Minibinder mutations against a Pseudoalteromonas helix-turn-helix domain protein

A glutamine on one helix of the target, a helix-turn-helix domain protein from Pseudoalteromonas, sat amid both hydrogen bonds and hydrophobic packing from a 77-residue minibinder. All structures and changes in binding described here were computed, and none was measured.

Target sequence: MGEYDKRFTGDDLRRMRKVAGKTTSEMARLAGVERGTYENYEKGVSKFPYEYFEIWCDACGVNLTPLRDQIKALREKIDDTKLWRKSPTPRSDKQTKTGKGDSEV

Starting binder sequence: SNSYARNTAFIVLTLMDRILEVPGPDQERLAREVWEAGRAFFEDLLRENPGNKEVEKSYRQAEKIFQDALAEIRRRQ

Predicted starting complex, target first:
Amino acid sequence: MGEYDKRFTGDDLRRMRKVAGKTTSEMARLAGVERGTYENYEKGVSKFPYEYFEIWCDACGVNLTPLRDQIKALREKIDDTKLWRKSPTPRSDKQTKTGKGDSEV
Amino acid sequence: SNSYARNTAFIVLTLMDRILEVPGPDQERLAREVWEAGRAFFEDLLRENPGNKEVEKSYRQAEKIFQDALAEIRRRQ
Repeated sequence: MGEYDKRFTGDDLRRMRKVAGKTTSEMARLAGVERGTYENYEKGVSKFPYEYFEIWCDACGVNLTPLRDQIKALREKIDDTKLWRKSPTPRSDKQTKTGKGDSEV
Repeated sequence: SNSYARNTAFIVLTLMDRILEVPGPDQERLAREVWEAGRAFFEDLLRENPGNKEVEKSYRQAEKIFQDALAEIRRRQ
């Protein structure tokens, strides 16, 4: 909940699942959806509700609050704008305020 | 706890994917820089949590992620 204006992509979801060693079937079950529906979320065919992402983060052991600080520390050591460039999909390293982050790209 | 370790493995995976998406002569150097930063963070976690199996597991996962990315960079050359 802490990084409200950050958007996570289906690729972020897939990476989180892989790190946690979970199957797509397990992830689908956690959110109460069919496996094919979950797979469409990972592919970016469908957008997933943030409430499902919170469930998945908890189950996968990824804590969004310290994640931002960890990413910030890495940015200080690795100065390459291509790695940190904002994309059409949200980046995990940039989540700030609820309702205030909808400025221009 | 273990969320910092899992977060770090997730970050390493994310950045290796991004490195692979950006063609150029710096891919291997960037991959090594990302891994060195991640490794330093894992070493800090183990210093604070000696013998923690979940930290050790995430550390091994992140190292494998790095090695796989490095192999892929070299294969594309």

That glutamine, Q70, lay alongside the target's hydrophobic P66, L67, I71 and L74. Binder helix 1 ran across this surface and also reached target R15 and V19 in one direction and L83 and W84 in another, while binder helix 2 followed the target from Q70 to D80. The starting design served as the first running best.

1. Binding was evaluated for R6K, which was predicted neither to help nor to hurt, and it was not kept. In binder helix 1, R6 had rested against target V19, A20 and G61 and hydrogen-bonded to the C60 backbone. Lysine retained only G61, suggesting that the other contacts added little.

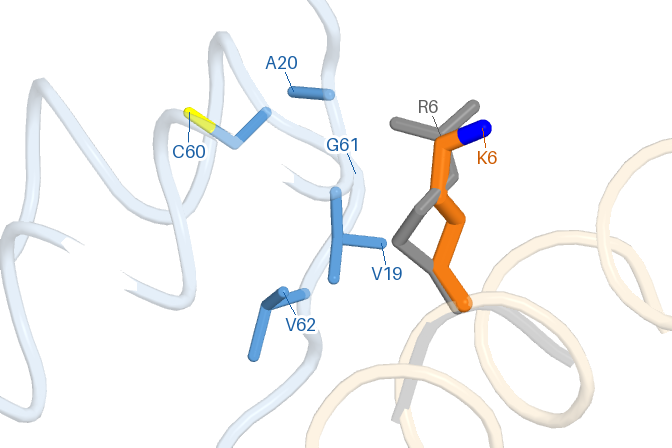
R6K near target V19, A20, C60 and G61, with the old side chain gray, the new one orange and target residues blue. These views use one predicted model apiece and draw its polar contacts as dashes; the text goes by what most predictions agree on, which may be fewer bonds.

2. Relative to the running best, I11Q+E33M was predicted to strongly disfavor complex formation. Binder I11 had nestled among target L67, Q70, I71 and L74, and E33 in helix 2 had touched target I78. The variant could not be placed reliably. A polar amide in the hydrophobic patch was a plausible cause, though neither mutation was tested alone.

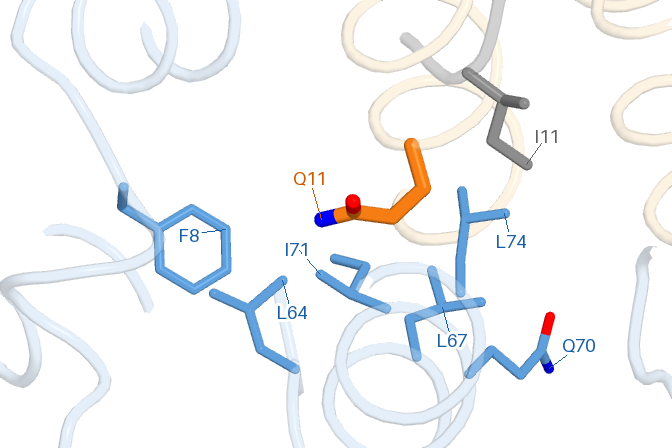
I11Q with target L67, Q70, I71 and L74.

3. Introduced into the running best, E33R preserved predicted binding and was not carried forward. Packing against target I78 gave way to a hydrogen bond with its backbone. The tolerated reversal suggested that charge mattered little at this helix 2 position.

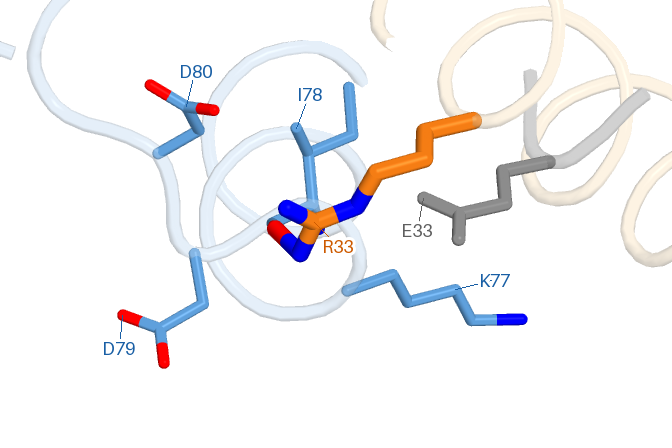
E33R beside target K77, I78, D79 and D80.

4. Binding was modelled for F10L, which hurt it badly. In helix 1, F10 had contacted target D12, R15, M16 and L67, whereas leucine reached only R15. The binder shifted, and its A37 lost target L74 and K77. The aromatic ring probably filled a space that leucine was too small to span.

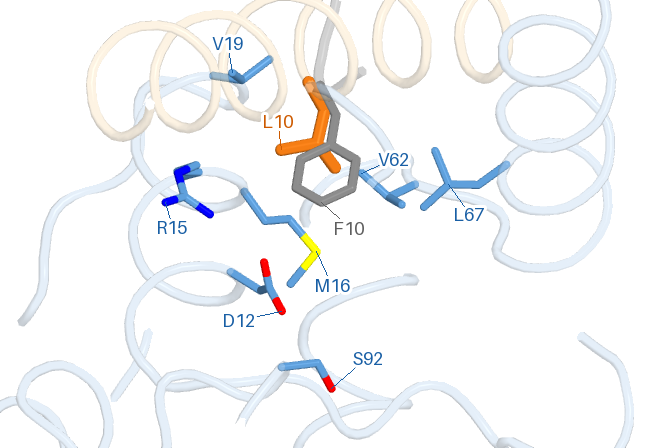
F10L among target D12, R15, M16 and L67.

5. Compared with the running best, D17W was expected to make complex formation much less favorable. D17 in helix 1 had formed salt bridges with target R14 and R15, and the variant gave no trustworthy arrangement of the complex. Lost charge pairing, added bulk or both could have been responsible.

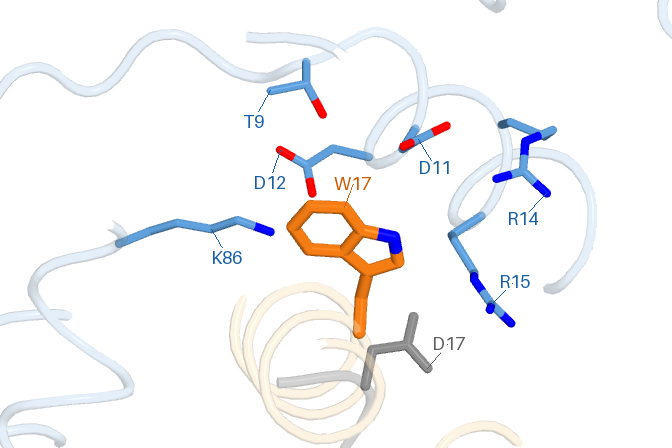
D17W near target D12, R14 and R15.

6. Placed in the running best, L30A greatly loosened predicted binding. L30 in helix 2 had leaned on target D80, while alanine only grazed target L83. The larger side chain may have supported this end of the interface or the packing between the binder's own helices.

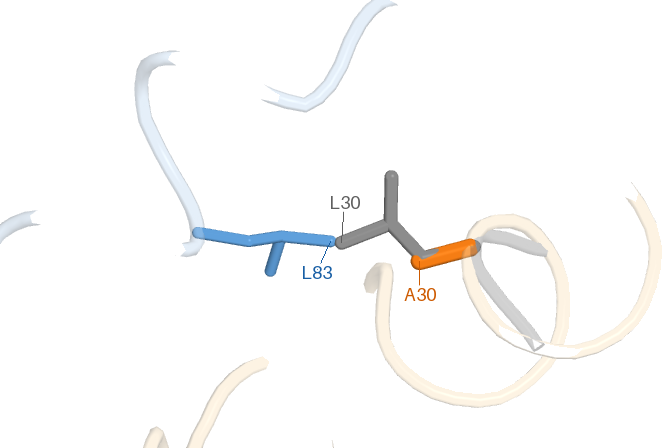
L30A beside target L83, with the old binder laid onto the new pose.

7. Binding was computed for N7D+E33F, which hurt it severely. In helix 1, N7 had hydrogen-bonded to target Q70 and the N63 backbone while touching L67, and binder E33 had met target I78. No dependable pose emerged. Aspartate lacks asparagine's side-chain hydrogen-bond donor, a possible explanation that could not be separated from the effect of E33F.

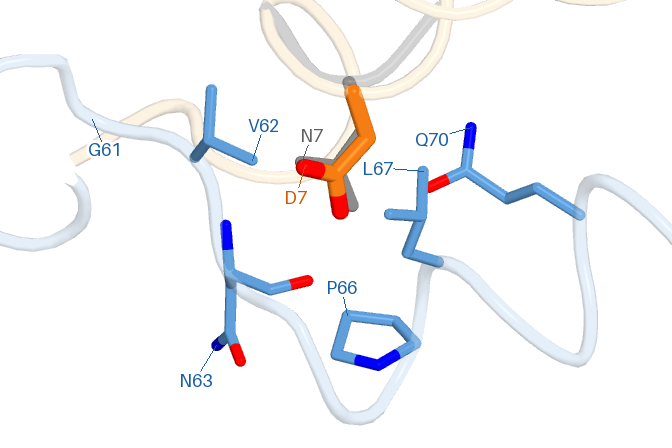
N7D with target N63, L67 and Q70, the variant laid onto the earlier design's pose.

8. Relative to the running best, D17L+F41L was predicted to heavily disfavor the complex. Binder D17 had paired with target R14 and R15, and F41 in helix 2 had lain against target Q70. The variant's placement was uncertain. As with D17W, the negative charge facing the arginines was gone, although losing the ring at position 41 may also have mattered.

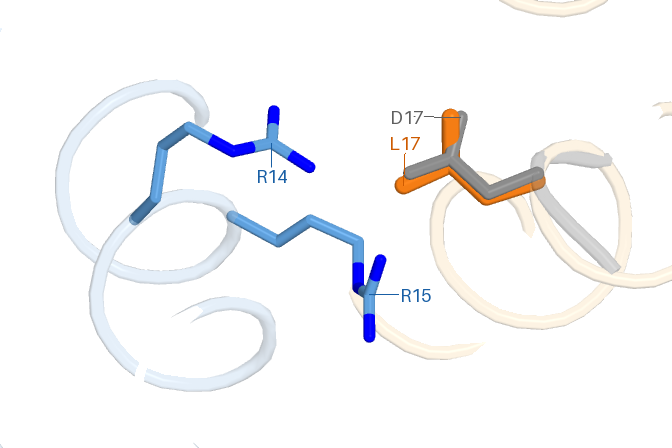
D17L with target R14 and R15, the variant overlaid on the earlier design's pose.

9. Built into the running best, S3A+V22N left modelled binding about the same and was not kept. In helix 1, S3 had skimmed target G61 and N63, and alanine settled against N63. Binder loop position 22 stayed peripheral, brushing target K82 before and K82 and P88 afterward.

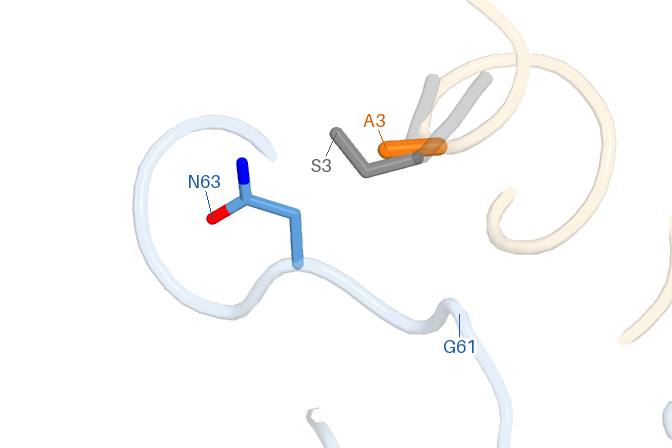
S3A next to target G61 and N63.

10. Binding was evaluated for L30E, which was predicted to hurt it. The side chain traded target D80 for L83, and binder R29 came close to the like-charged target K82. That repulsion, or an acid near target D80, may have been costly. The loss was smaller than with alanine, perhaps because glutamate retained some packing.

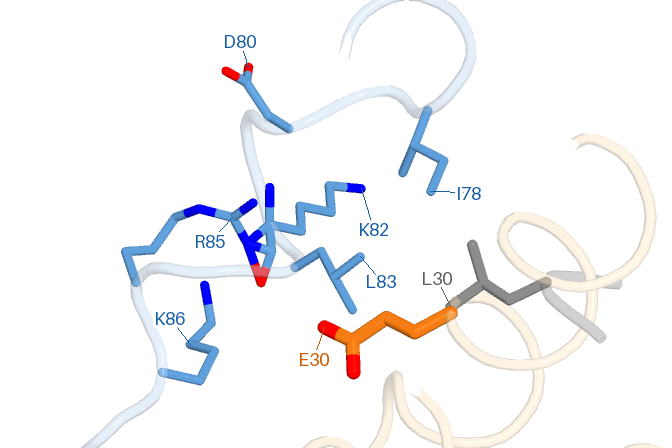
L30E among target I78, D80, K82 and L83.

11. Against the running best, I19W made the modelled complex far less favorable. I19, near the end of helix 1, had contacted target L83. With tryptophan there was no reliable docking, possibly because the large indole did not fit.

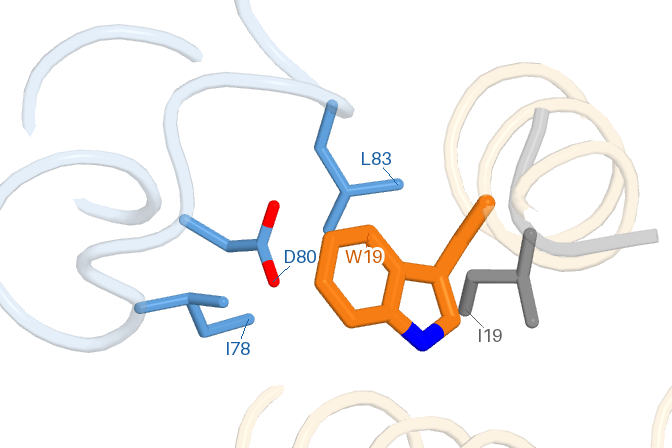
I19W near target I78, D80 and L83, the variant laid onto the earlier design's pose.

12. Introduced at the same position, I19E sharply weakened predicted binding. A charge replaced the hydrophobic partner of target L83, and the pose was again unresolved. Together, the two variants suggested that position 19 needed a nonpolar side chain of moderate size.

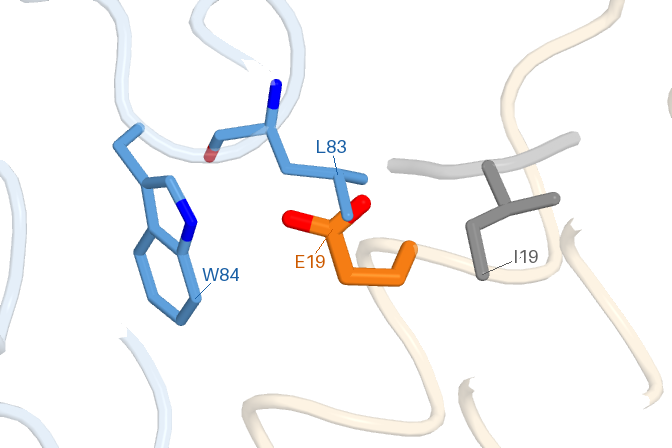
I19E near target L83 and W84, the variant overlaid on the earlier design's pose.

13. Binding was modelled for L13D, which hurt it greatly. L13 in helix 1 had covered target R15 and V19, and the variant found no convincing position. Despite the nearby arginine, a short acid was probably a poor substitute for hydrophobic packing, and aspartate also tends to destabilize helices.

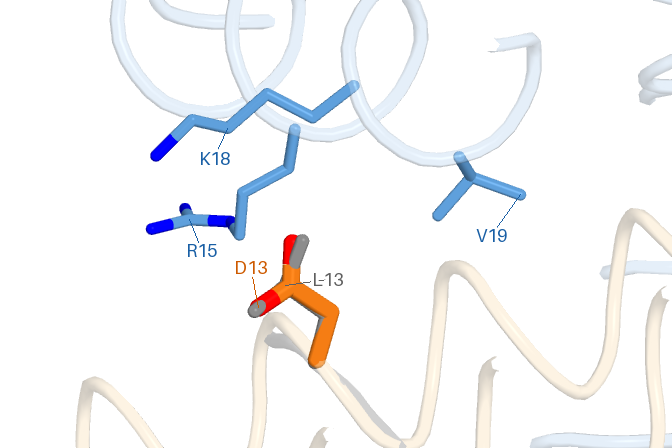
L13D with target R15, K18 and V19, the variant set on the earlier design's pose.

14. Relative to the running best, Y4I was predicted to favor complex formation, and it was carried forward. At the start of helix 1, Y4 had touched target P66 and made a backbone hydrogen bond to Q70. Isoleucine kept both and added packing against Q70, while binder F41 gained target L74. The compact, branched side chain seemed to fit this surface more closely.

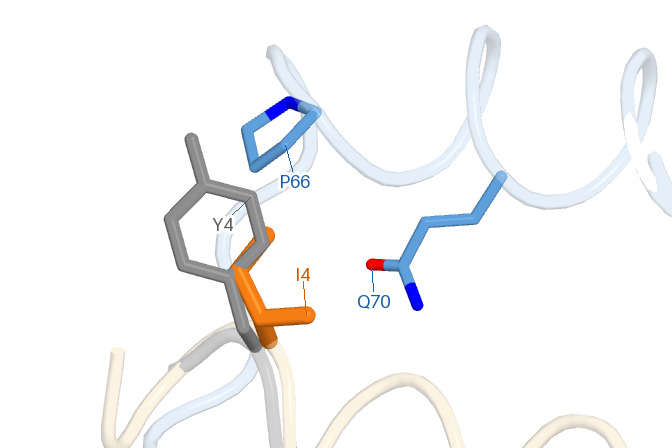
Y4I beside target P66 and Q70.

15. Added to the new running best, N7M+A37L drastically loosened predicted binding. Binder N7 had hydrogen-bonded to target Q70 and the N63 backbone, while A37 in helix 2 had scarcely reached target L74, K77 and I78. The new contacts could not be assigned. Both variants that replaced N7 fared badly, pointing to its amide, but each carried a second mutation.

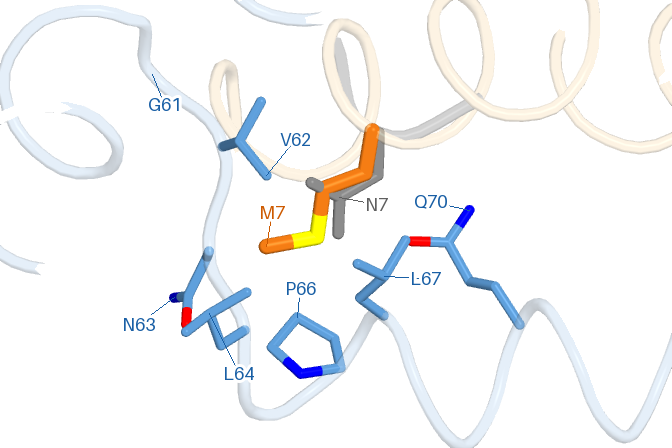
N7M among target N63, P66, L67 and Q70, the variant laid onto the earlier design's pose.

16. Binding was computed for L15F+A37Q, which helped it, and both mutations joined Y4I in the running best. In helix 1, L15 had contacted target L83 and W84, whereas phenylalanine met L74, R75, I78 and W84. Glutamine at binder position 37 packed against target L74 and K77, which alanine had only grazed. Binder R18 gained target W84, and binder V22 and L30 gained target L83, while binder I11, L30 and V34 lost target L74, D80 and I78, respectively. Both larger side chains plausibly filled open space, but neither could be credited alone.

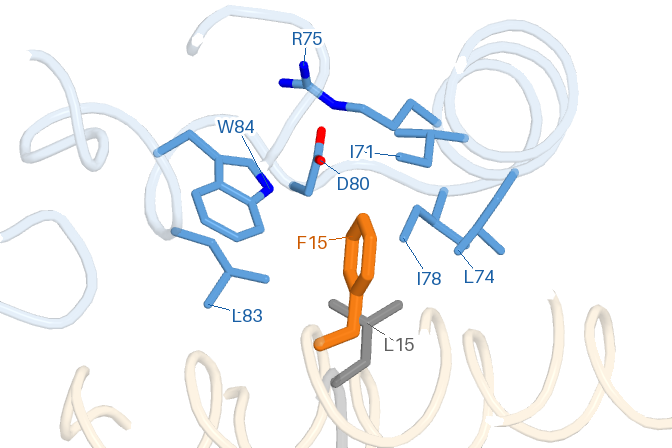
L15F among target L74, R75, I78, L83 and W84.

17. Compared with the running best, F41W was expected to favor the complex, and it was kept. By then F41 in helix 2 made only glancing contact with target Q70, and the broader indole lay against it. Binder Q37 gained a hydrogen bond to target K77, while binder N7 lost packing against Q70. Better coverage of Q70 and the new hydrogen bond may both have contributed.

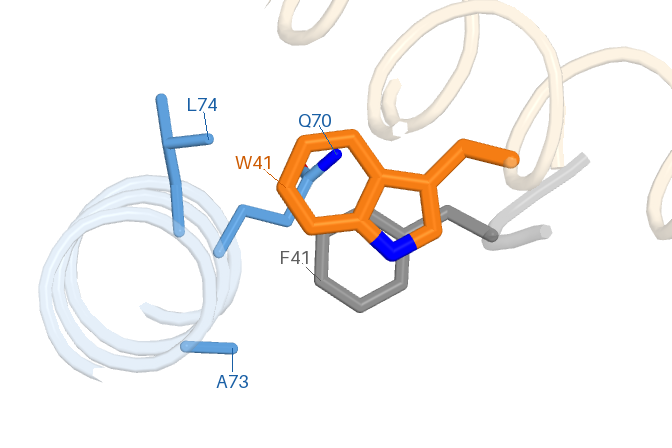
F41W beside target Q70, A73 and L74.

18. Introduced into this running best, R6K preserved predicted binding and was not adopted. As in variant 1, lysine held target G61 but gave up V19, A20 and the C60 backbone hydrogen bond, again suggesting that arginine's extra contacts were dispensable.

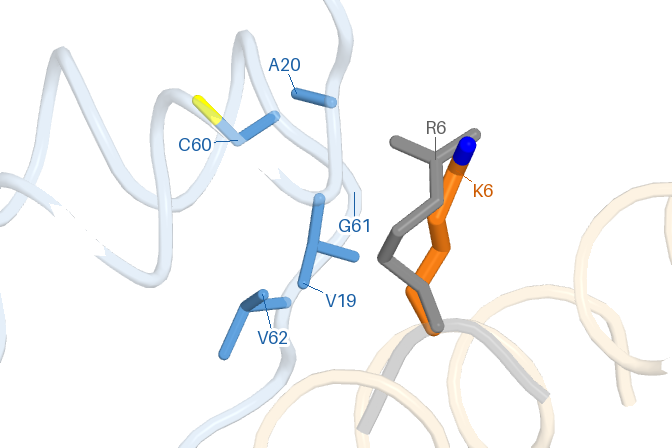
R6K with target V19, A20, C60 and G61.

19. Binding was modelled for E36D, which neither helped nor hurt it, so the running best stood. Neither acid made a lasting contact with the target from this helix 2 position, consistent with the lack of effect.

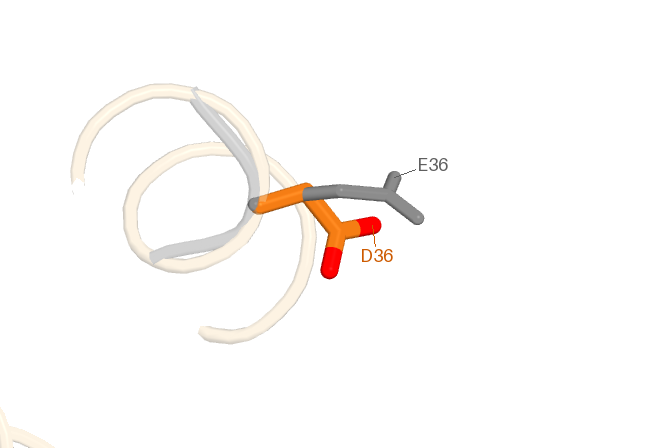
E36D, with no target residue close enough to be drawn.

The overall best was variant 17, carrying Y4I+L15F+A37Q+F41W. Its predicted binding was far better than that of the starting design, and its interface was modelled with confidence.

Final binder sequence: SNSIARNTAFIVLTFMDRILEVPGPDQERLAREVWEQGRAWFEDLLRENPGNKEVEKSYRQAEKIFQDALAEIRRRQ

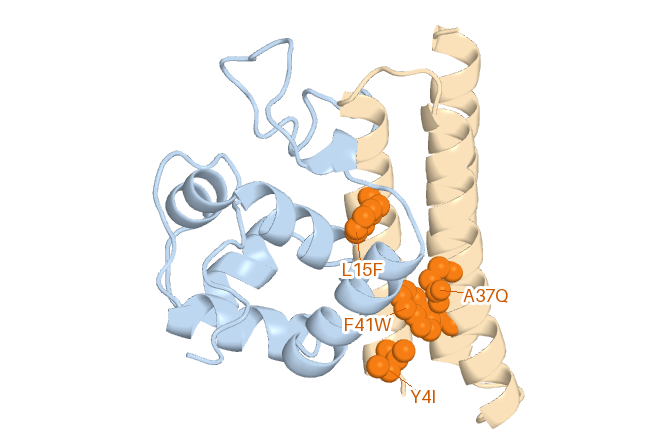
The whole final complex, with the target pale blue, the binder pale orange and the side chains that differ from the start as orange spheres.

The predictions favored an interface carried by binder helix 1. Its nonpolar contacts came from an aromatic F10 against target M16 and L67, I11 against target L67 and I71, L13 against target R15, and a moderately sized I19 against target L83. Its polar contacts included an acidic D17 facing target R15 and the N7 amide linking target N63 and Q70. The evidence for N7 and I11 came only from double mutations.

Around that core, the predictions favored fuller packing along the target helix from P66 to I78: isoleucine at binder position 4, tryptophan at 41, and phenylalanine at 15 together with glutamine at 37. Leucine was preferred at binder position 30, while 3, 6, 22, 33 and 36 each tolerated a substitution without gain. The changes to avoid, by these predictions, were shrinking binder F10 or L30, placing an acid at 13, 19 or 30, putting tryptophan at 19, and replacing the acid at 17 with a hydrophobic side chain.